Shaping a minibinder against a Plasmodium Fam-a protein

The target is a Fam-a protein from Plasmodium: MNKFYIQIVFFLLSISVYVNNKILATEADPGEDTTSKLTLESTPESTPESTPESTPESTPKYLTSEEIYEKNKHLLCTNPEETINAENVMKEAVTHLKSHAADMHTYKLCKTCIDYHMDFHKRKHEDHISGEKIEYMVRDSNKYNEVINELWDPDHPNFLNTGSVKIVRVYNPNLVMIQQRYKKKFGRRQKYFYALAAKVEVSEDTTIIVMTSANINDHNPSNKTYKNEIVKSANSFKTEVDSEDDIKQGKLKKAFVNLAGYIIQKYRAVSVTYIESVSDIQILIT

The starting binder has 92 residues in four helices: GLSEDEKKEIKKEADHLELQTLRYIFRQIKNPGDREKFFDDAERAFKQFLKDLKNADDDDGMKNLKKSLKDLGDFFKKLDPDLAPIVDAILN

The two are predicted to dock like this:
Amino acid sequence: MNKFYIQIVFFLLSISVYVNNKILATEADPGEDTTSKLTLESTPESTPESTPESTPESTPKYLTSEEIYEKNKHLLCTNPEETINAENVMKEAVTHLKSHAADMHTYKLCKTCIDYHMDFHKRKHEDHISGEKIEYMVRDSNKYNEVINELWDPDHPNFLNTGSVKIVRVYNPNLVMIQQRYKKKFGRRQKYFYALAAKVEVSEDTTIIVMTSANINDHNPSNKTYKNEIVKSANSFKTEVDSEDDIKQGKLKKAFVNLAGYIIQKYRAVSVTYIESVSDIQILIT
Amino acid sequence: GLSEDEKKEIKKEADHLELQTLRYIFRQIKNPGDREKFFDDAERAFKQFLKDLKNADDDDGMKNLKKSLKDLGDFFKKLDPDLAPIVDAILN
């Protein structure tokens, strides 16, 4: 009895290790036509809410990007040069996200949450940049759009991020600037960041949501200059935001997102690959 | 037979491997027709294994599970021939 049980478990685990290593060694996503989807002066055409509700599912509704755009239209950036520059930064960010998602050499598997089918990989810290890759799947492929809307909607923290997200500027329905605050940890100042965020439909079955911090003056008196070590064009993107009083008084600790995002793929399931590289402190030699 | 705890643990590992296998097929098999065939074969092999796992209460159920485990192994050898030494070492 225990012998056969052990044989089955050893088989399943051995194949799982092999398959996971092989997946990580595959080449990048076949979609290369990402740049044409970021240039959105075109109005997003249909609103999905006009579709007949012949399927009254009880699933919680997340707002679509069109609904979020309409709610935040008063935050539309009126500077065309800033908008073009934001688009160009996020084109570069998409390229890096794809590269990091395909990277098998610097991300190593460190944990599996079998109950949720989540695999956690950490990047070896040979420099001050730490990175994490989380892969998980949703078995029902019909939830592809629901997963995308959940991850894009700032009003619904997802299970990977229980903090808060606020849109502070809109460039188009698929390109915004956000403020994200992390959940306060006991005994530590609450952390926050500002970032450009974009949603890009790479193909009918693949969507990318990507974030990167730029040279954004948020009026925090700590006034440290961060360099984006992954998305270089973000360093030339300069603008400012009107922050809340707690940020302006230095009560929160600033983090900096070199690159973060999701690759969402639909086939017989929905696959989500999350990448994060965040610098949350200045390097101090003490 | 397998205990209910043993079945539960095997099911968790098998469900996880099934999802990883679907991801492997999507990323590694570029021909769309071949990809759909492997998806169907994977889903069939895992479905049979999980069915036999659920019913592995007596000697007949254990015999059925042993066969579906071997068939699952055969599926993986077909999916990626480099898996053959690993599958054979564990199941044979």

The site has two parts. A largely hydrophobic target helix presents Phe4, Ile8, Phe11, Leu12 and Ile15, and a neighbouring, more polar surface presents Asp119, Glu135, Arg139, Tyr267 and Arg268. All structures and outcomes here are computed predictions, not laboratory measurements.

Each mutant is made from the working design, the best so far, and compared with it. Replaced residues always belong to the binder, and the partners they touch belong to the target.

Would ordering leucine 69 to phenylalanine give a better binder? Leu69, in helix 3, rests against the target's Phe4 and Phe11.

Result: Yes, a better binder is predicted, and it becomes the working design. Phe69 keeps both partners and adds Gln7 and Ile8, while binder Leu91 loses its contacts. The rearranged packing may help, though it does not show that a ring is required.

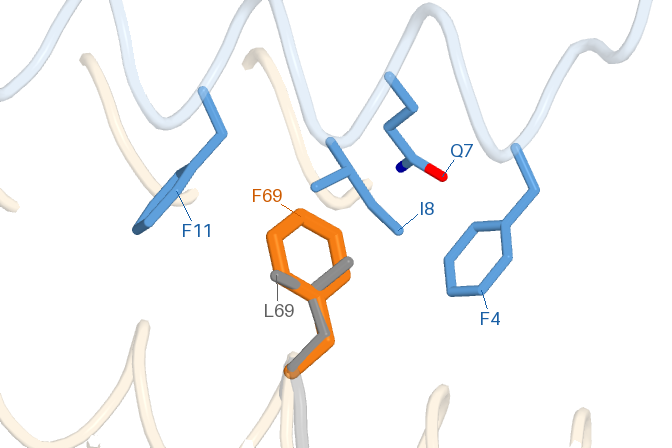
Leucine 69 (gray) to phenylalanine (orange), with target Phe4, Gln7, Ile8 and Phe11 in blue. Only one of the repeated predictions is pictured each time, with dashes for its possible hydrogen bonds; the description keeps to bonds found in a majority of the models.

If we change histidine 16 to glutamine and glutamate 43 to aspartate, does binding go down? His16, in helix 1, touches Thr112, Ile114 and His117 and hydrogen-bonds to Asp119. Glu43, in helix 2, forms a salt bridge with Arg268.

Result: Yes, predicted binding drops. Neither new residue holds a steady contact, and the binder shifts. Losing the ring or shortening the acid could each be responsible.

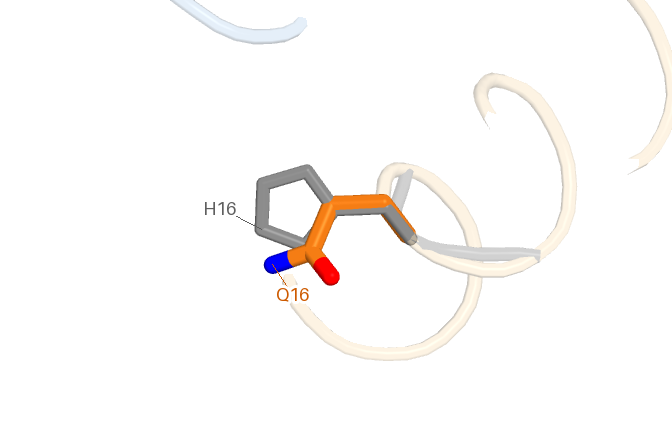
Histidine 16 to glutamine, with the old binder overlaid on the new pose.

Does leucine 22 to arginine compromise recognition of the target? Leu22, in helix 1, lies against Tyr267.

Result: Yes, modelled recognition is compromised. Arg22 finds no stable partner and the binder moves, suggesting that a charged side chain is a poor substitute for hydrophobic packing here.

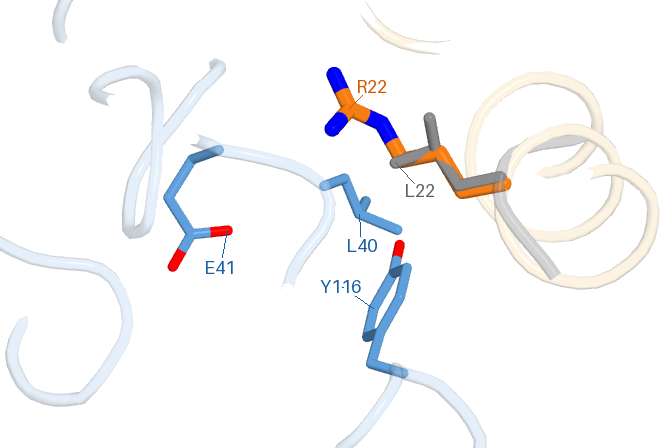
Leucine 22 to arginine, poses overlaid, with target Leu40, Glu41 and Tyr116.

Does glutamine 28 to tryptophan, with lysine 66 to tyrosine, help or hurt? Gln28, in helix 1, only grazes Lys22, Ile23 and Leu24. Lys66, in helix 3, touches Phe4.

Result: It hurts predicted binding. Trp28 contacts Lys22 and Glu27 and hydrogen-bonds to the Lys22 backbone, while Tyr66 stays on Phe4. Binder Gln20 and Arg23 lose hydrogen bonds to target Ser16 and Asn20, which may outweigh the gains.

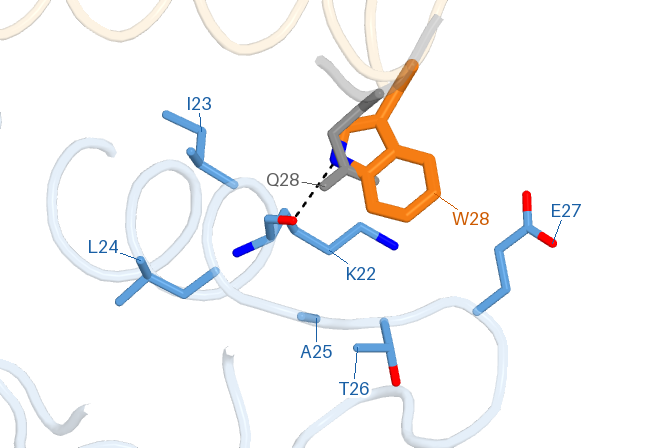
Glutamine 28 to tryptophan, with target Lys22 through Glu27.

Would you keep or drop a mutant with glutamate 18 to lysine and phenylalanine 26 to isoleucine? Both sit in helix 1, where Glu18 pairs with Arg139 and Phe26 leans on Gln265 and Tyr267.

Result: Drop it; predicted binding suffers badly. The binder shifts, leaving Lys18 unpartnered and Ile26 against Cys113 and Tyr116. Repulsion from Arg139 and lost aromatic packing are both plausible causes.

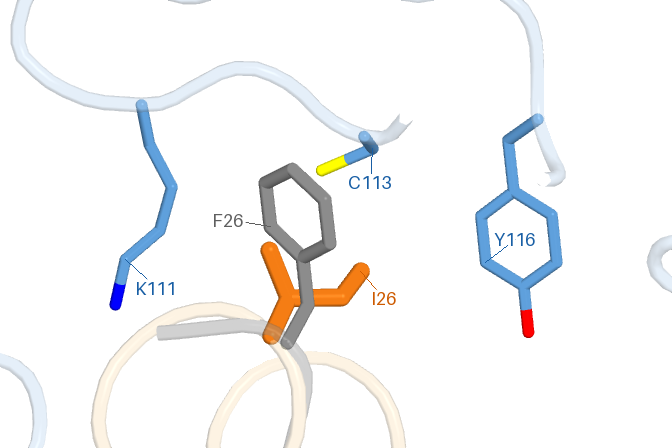
Phenylalanine 26 to isoleucine, poses overlaid, with target Lys111, Cys113 and Tyr116.

Do phenylalanine 49 to methionine and phenylalanine 69 to leucine leave affinity intact? Phe49, in helix 2, brushes Ile8, and Phe69 touches Phe4, Gln7, Ile8 and Phe11.

Result: Yes, predicted affinity is essentially intact, and the working design stands. Met49 has no steady contact, and Leu69 holds Phe4 and Phe11. The contacts do not explain why undoing the earlier gain costs so little here.

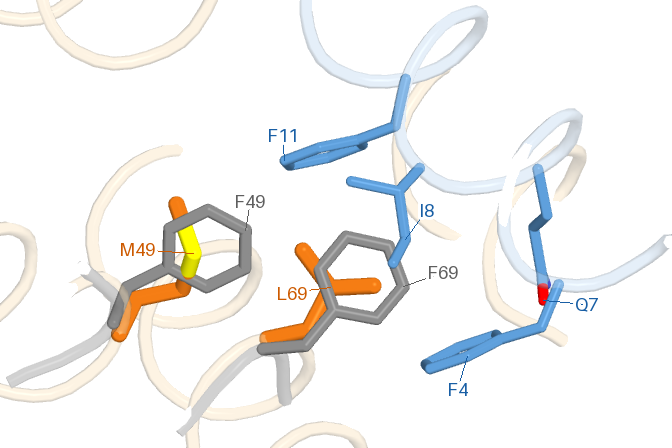
Phenylalanine 69 to leucine and phenylalanine 49 to methionine, with target Phe4, Gln7, Ile8 and Phe11.

Would ordering phenylalanine 69 to isoleucine, within that same hydrophobic patch, give a better binder?

Result: No, a roughly equivalent binder is predicted, so Phe69 stays. Ile69 touches Ile8 and Phe11. This position seems to accept several hydrophobic shapes, all of which reach Phe11.

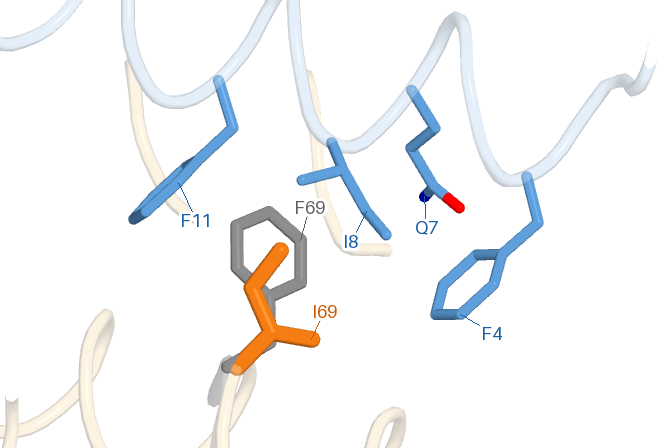
Phenylalanine 69 to isoleucine, with target Phe4, Gln7, Ile8 and Phe11.

If we change phenylalanine 49 to tyrosine and phenylalanine 76 to leucine, does binding go down? Phe49 skims Ile8, while Phe76, in helix 3, covers Phe11 and Ile15.

Result: Yes, computed binding drops sharply. The binder repositions, with Tyr49 just reaching Phe10 and Leu76 lacking a steady contact. Leucine may be too small, or the added hydroxyl may disturb the binder's own packing.

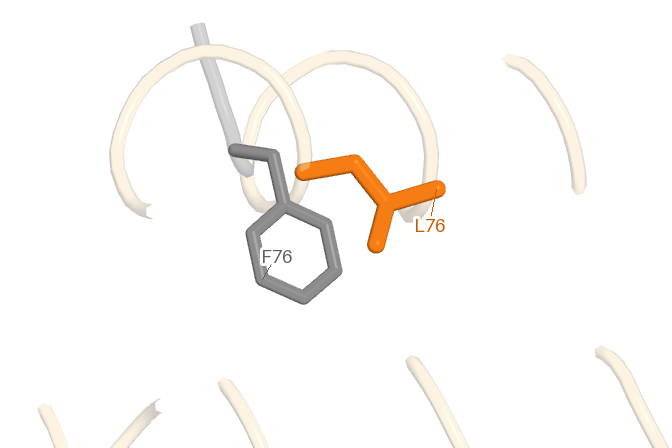
Phenylalanine 76 to leucine, with the old binder overlaid on the new pose.

Do aspartate 15 to proline and leucine 22 to arginine compromise recognition? Asp15, in helix 1, holds Arg139 through a salt bridge and a backbone hydrogen bond, and Leu22 touches Tyr267.

Result: Yes, predicted recognition is compromised. In the shifted complex, Pro15 grazes Thr286 and Arg22 meets Phe159. Proline removes a charge and may distort the helix, but Arg22 is already unfavorable alone.

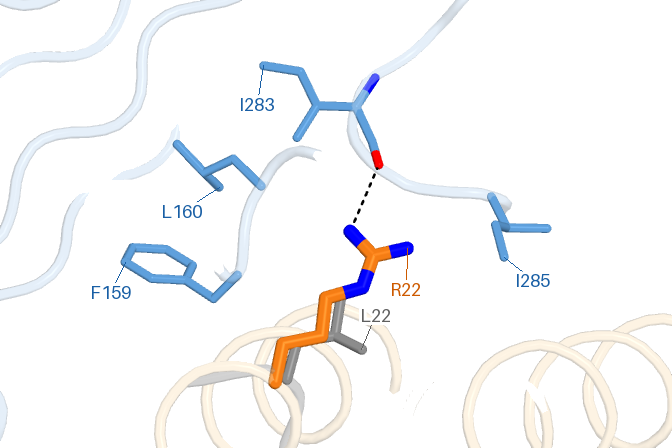
Leucine 22 to arginine, poses overlaid, with target Phe159, Leu160, Ile283 and Ile285.

Does glutamate 6 to leucine, with glutamate 36 to tyrosine, help or hurt? Glu6, early in helix 1, touches Tyr5. Glu36, in helix 2, forms a salt bridge with Arg268.

Result: It hurts modelled binding. The binder moves, with Leu6 on Asn2, Tyr5 and Ile6, and Tyr36 on Cys110 and Phe120. The new packing may not make up for the lost charge pair.

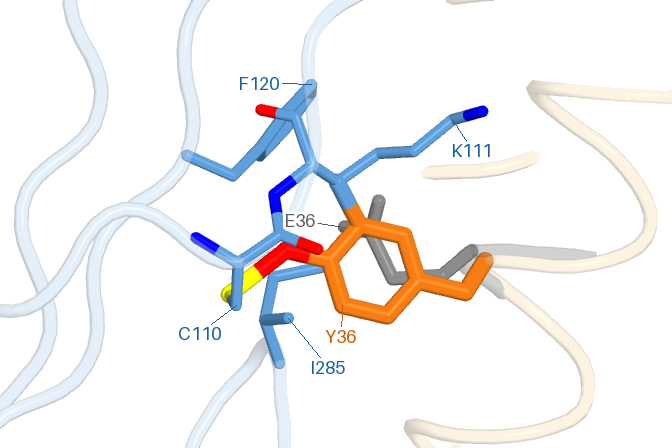
Glutamate 36 to tyrosine, poses overlaid, with target Cys110, Lys111, Phe120 and Ile285.

Would you keep or drop glutamate 6 to methionine with glycine 73 to glutamine? Glu6 rests on Tyr5, and Gly73, in helix 3, scarcely reaches Phe11.

Result: Either way; predicted binding hardly shifts, and neither replacement is carried forward. Met6 stays on Tyr5 and Gln73 settles against Phe11, so the charge at position 6 appears dispensable.

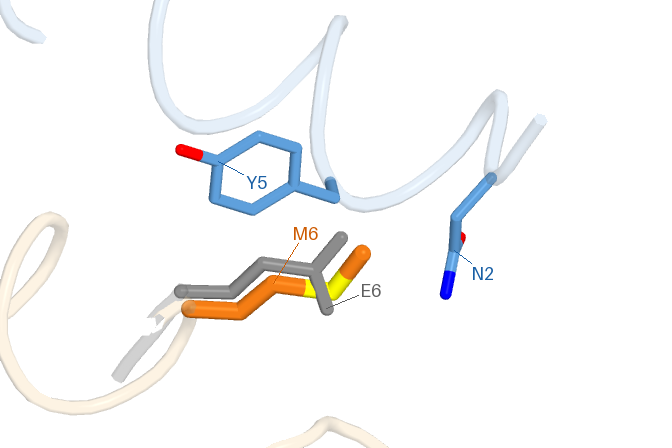
Glutamate 6 to methionine, with target Asn2 and Tyr5.

Do glutamate 13 to leucine and phenylalanine 26 to tyrosine leave affinity unchanged? In helix 1, Glu13 touches Leu12, and Phe26 touches Gln265 and Tyr267.

Result: No, predicted affinity actually increases, and both join the working design. Binder Leu13 contacts Val9 as well as Leu12, while Tyr26 keeps the ring's partners. Leucine plausibly suits the hydrophobic helix better than an acid, and tyrosine offers a hydroxyl to polar surroundings, but their contributions cannot be separated.

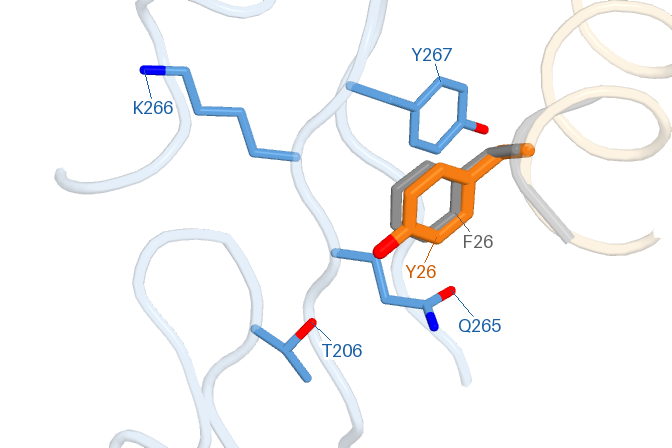
Phenylalanine 26 to tyrosine, with target Thr206, Gln265, Lys266 and Tyr267.

If we change lysine 66 to glutamine and alanine 84 to aspartate, does binding go down? Lys66 lies on Phe4, and Ala84, in helix 4, has no regular target partner.

Result: No, predicted binding holds about steady, and the working design is unchanged. Gln66 still touches Phe4 and Asp84 remains unengaged. The Phe4 contact probably needs no positive charge.

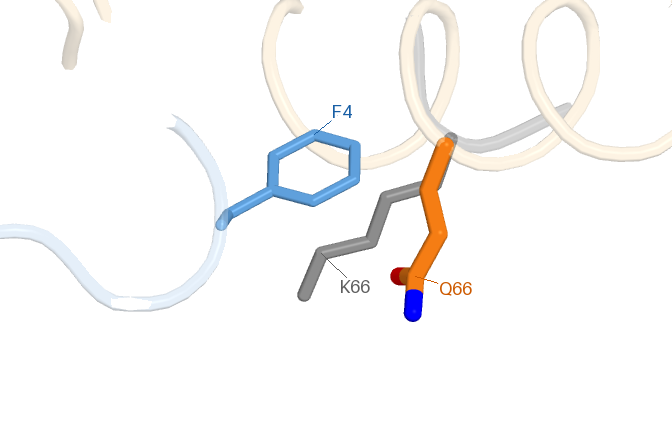
Lysine 66 to glutamine, with target Phe4.

Do leucine 22 to tyrosine and leucine 50 to tyrosine compromise recognition? Leu22 touches Tyr267, while Leu50, in helix 2, makes no lasting target contact.

Result: No, predicted recognition improves, and both enter the working design. Tyr22 lies against Tyr267 and Arg268, as suits a ring that can pack with both aromatic and cationic groups. Tyr50 stays off the target but could contribute through the binder's fold.

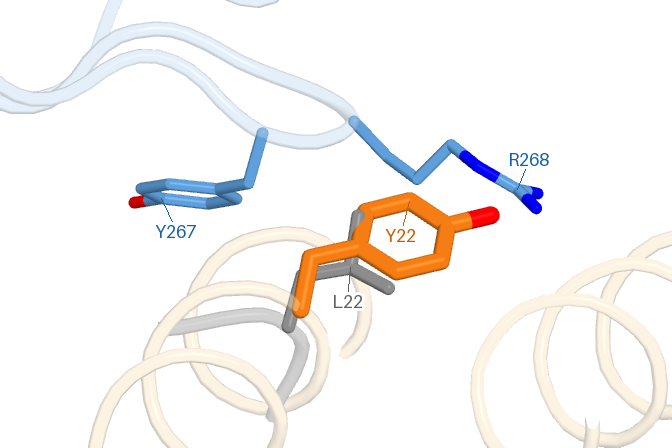
Leucine 22 to tyrosine, with target Tyr267 and Arg268.

Would you keep or drop leucine 2 to isoleucine with glutamate 18 to alanine? Leu2, in the opening loop, brushes Asn2 and Tyr5, and Glu18 pairs with Arg139.

Result: Drop it; computed binding suffers greatly. Ile2 makes only glancing contacts and Ala18 holds none, while binder Asp15 loses its backbone hydrogen bond to Arg139. A weakened hold on that arginine is the likelier cause, although neither replacement is tested alone.

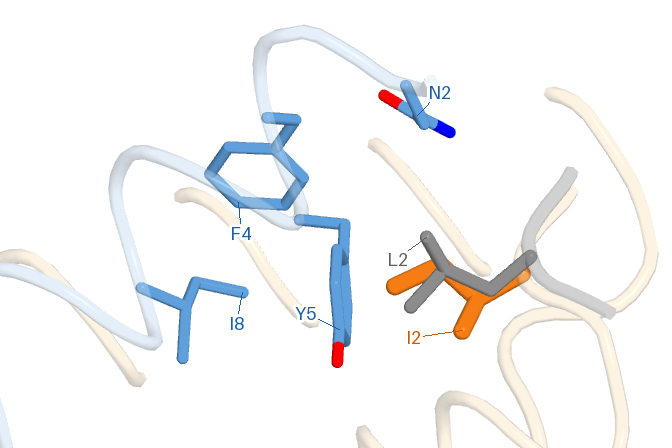
Leucine 2 to isoleucine, with target Asn2, Phe4, Tyr5 and Ile8.

Does glutamate 9 to aspartate leave affinity intact? Glu9, in helix 1, rests against Tyr5.

Result: Yes, expected affinity is about the same, and Glu9 stays. Asp9 keeps the contact and adds a hydrogen bond to Tyr5, which may bring little gain where water competes for it.

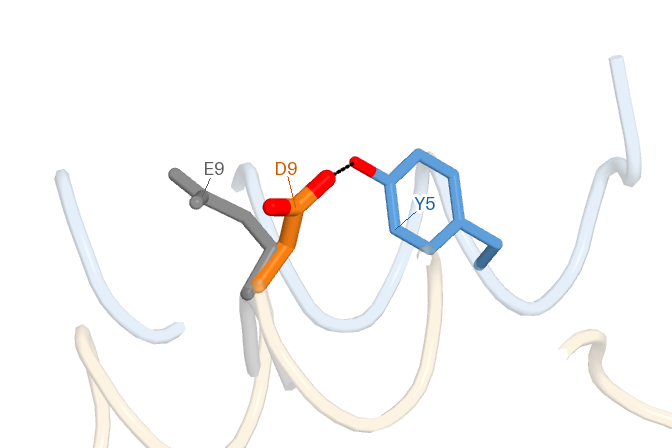
Glutamate 9 to aspartate, with target Tyr5.

The best design carries glutamate 13 to leucine, leucine 22 to tyrosine, phenylalanine 26 to tyrosine, leucine 50 to tyrosine and leucine 69 to phenylalanine. It is predicted to bind far better than the start, with a confidently modelled interface.

Its sequence is: GLSEDEKKEIKKLADHLELQTYRYIYRQIKNPGDREKFFDDAERAFKQFYKDLKNADDDDGMKNLKKSFKDLGDFFKKLDPDLAPIVDAILN

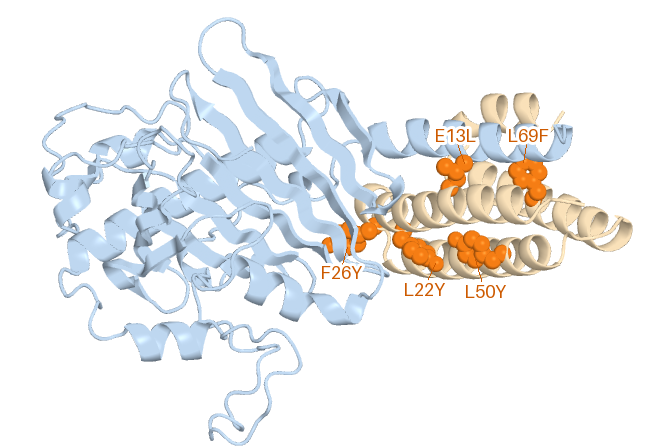
The final complex, with the target pale blue, the binder pale orange and side chains changed from the start as orange spheres.

Along the target's hydrophobic helix, the predictions favor nonpolar binder residues: Leu13, Leu17, Phe76 and Phe69, with isoleucine also tolerated at 69. Beside target Tyr267 they favor tyrosines at binder positions 22 and 26, the latter hydrogen-bonding to target Asp205 and Thr206 in the final model. Much of this evidence comes from paired replacements, so individual preferences remain inferences.

On the polar surface, the favored designs match charges. Binder Asp15 and Glu18 meet target Arg139, and binder Glu36, Asp40 and Glu43 surround target Arg268. Binder Arg23 and Arg27 pair with target Glu135, while binder His16 lies against target Ile114 and His117.

The predictions argue against arginine at binder position 22 and, less directly, against removing the acids at 18 and 36, shortening Glu43, or giving up the rings at 16, 26 and 76. They favor preserving these charge pairs and packed rings over adding contacts at the edge of the site.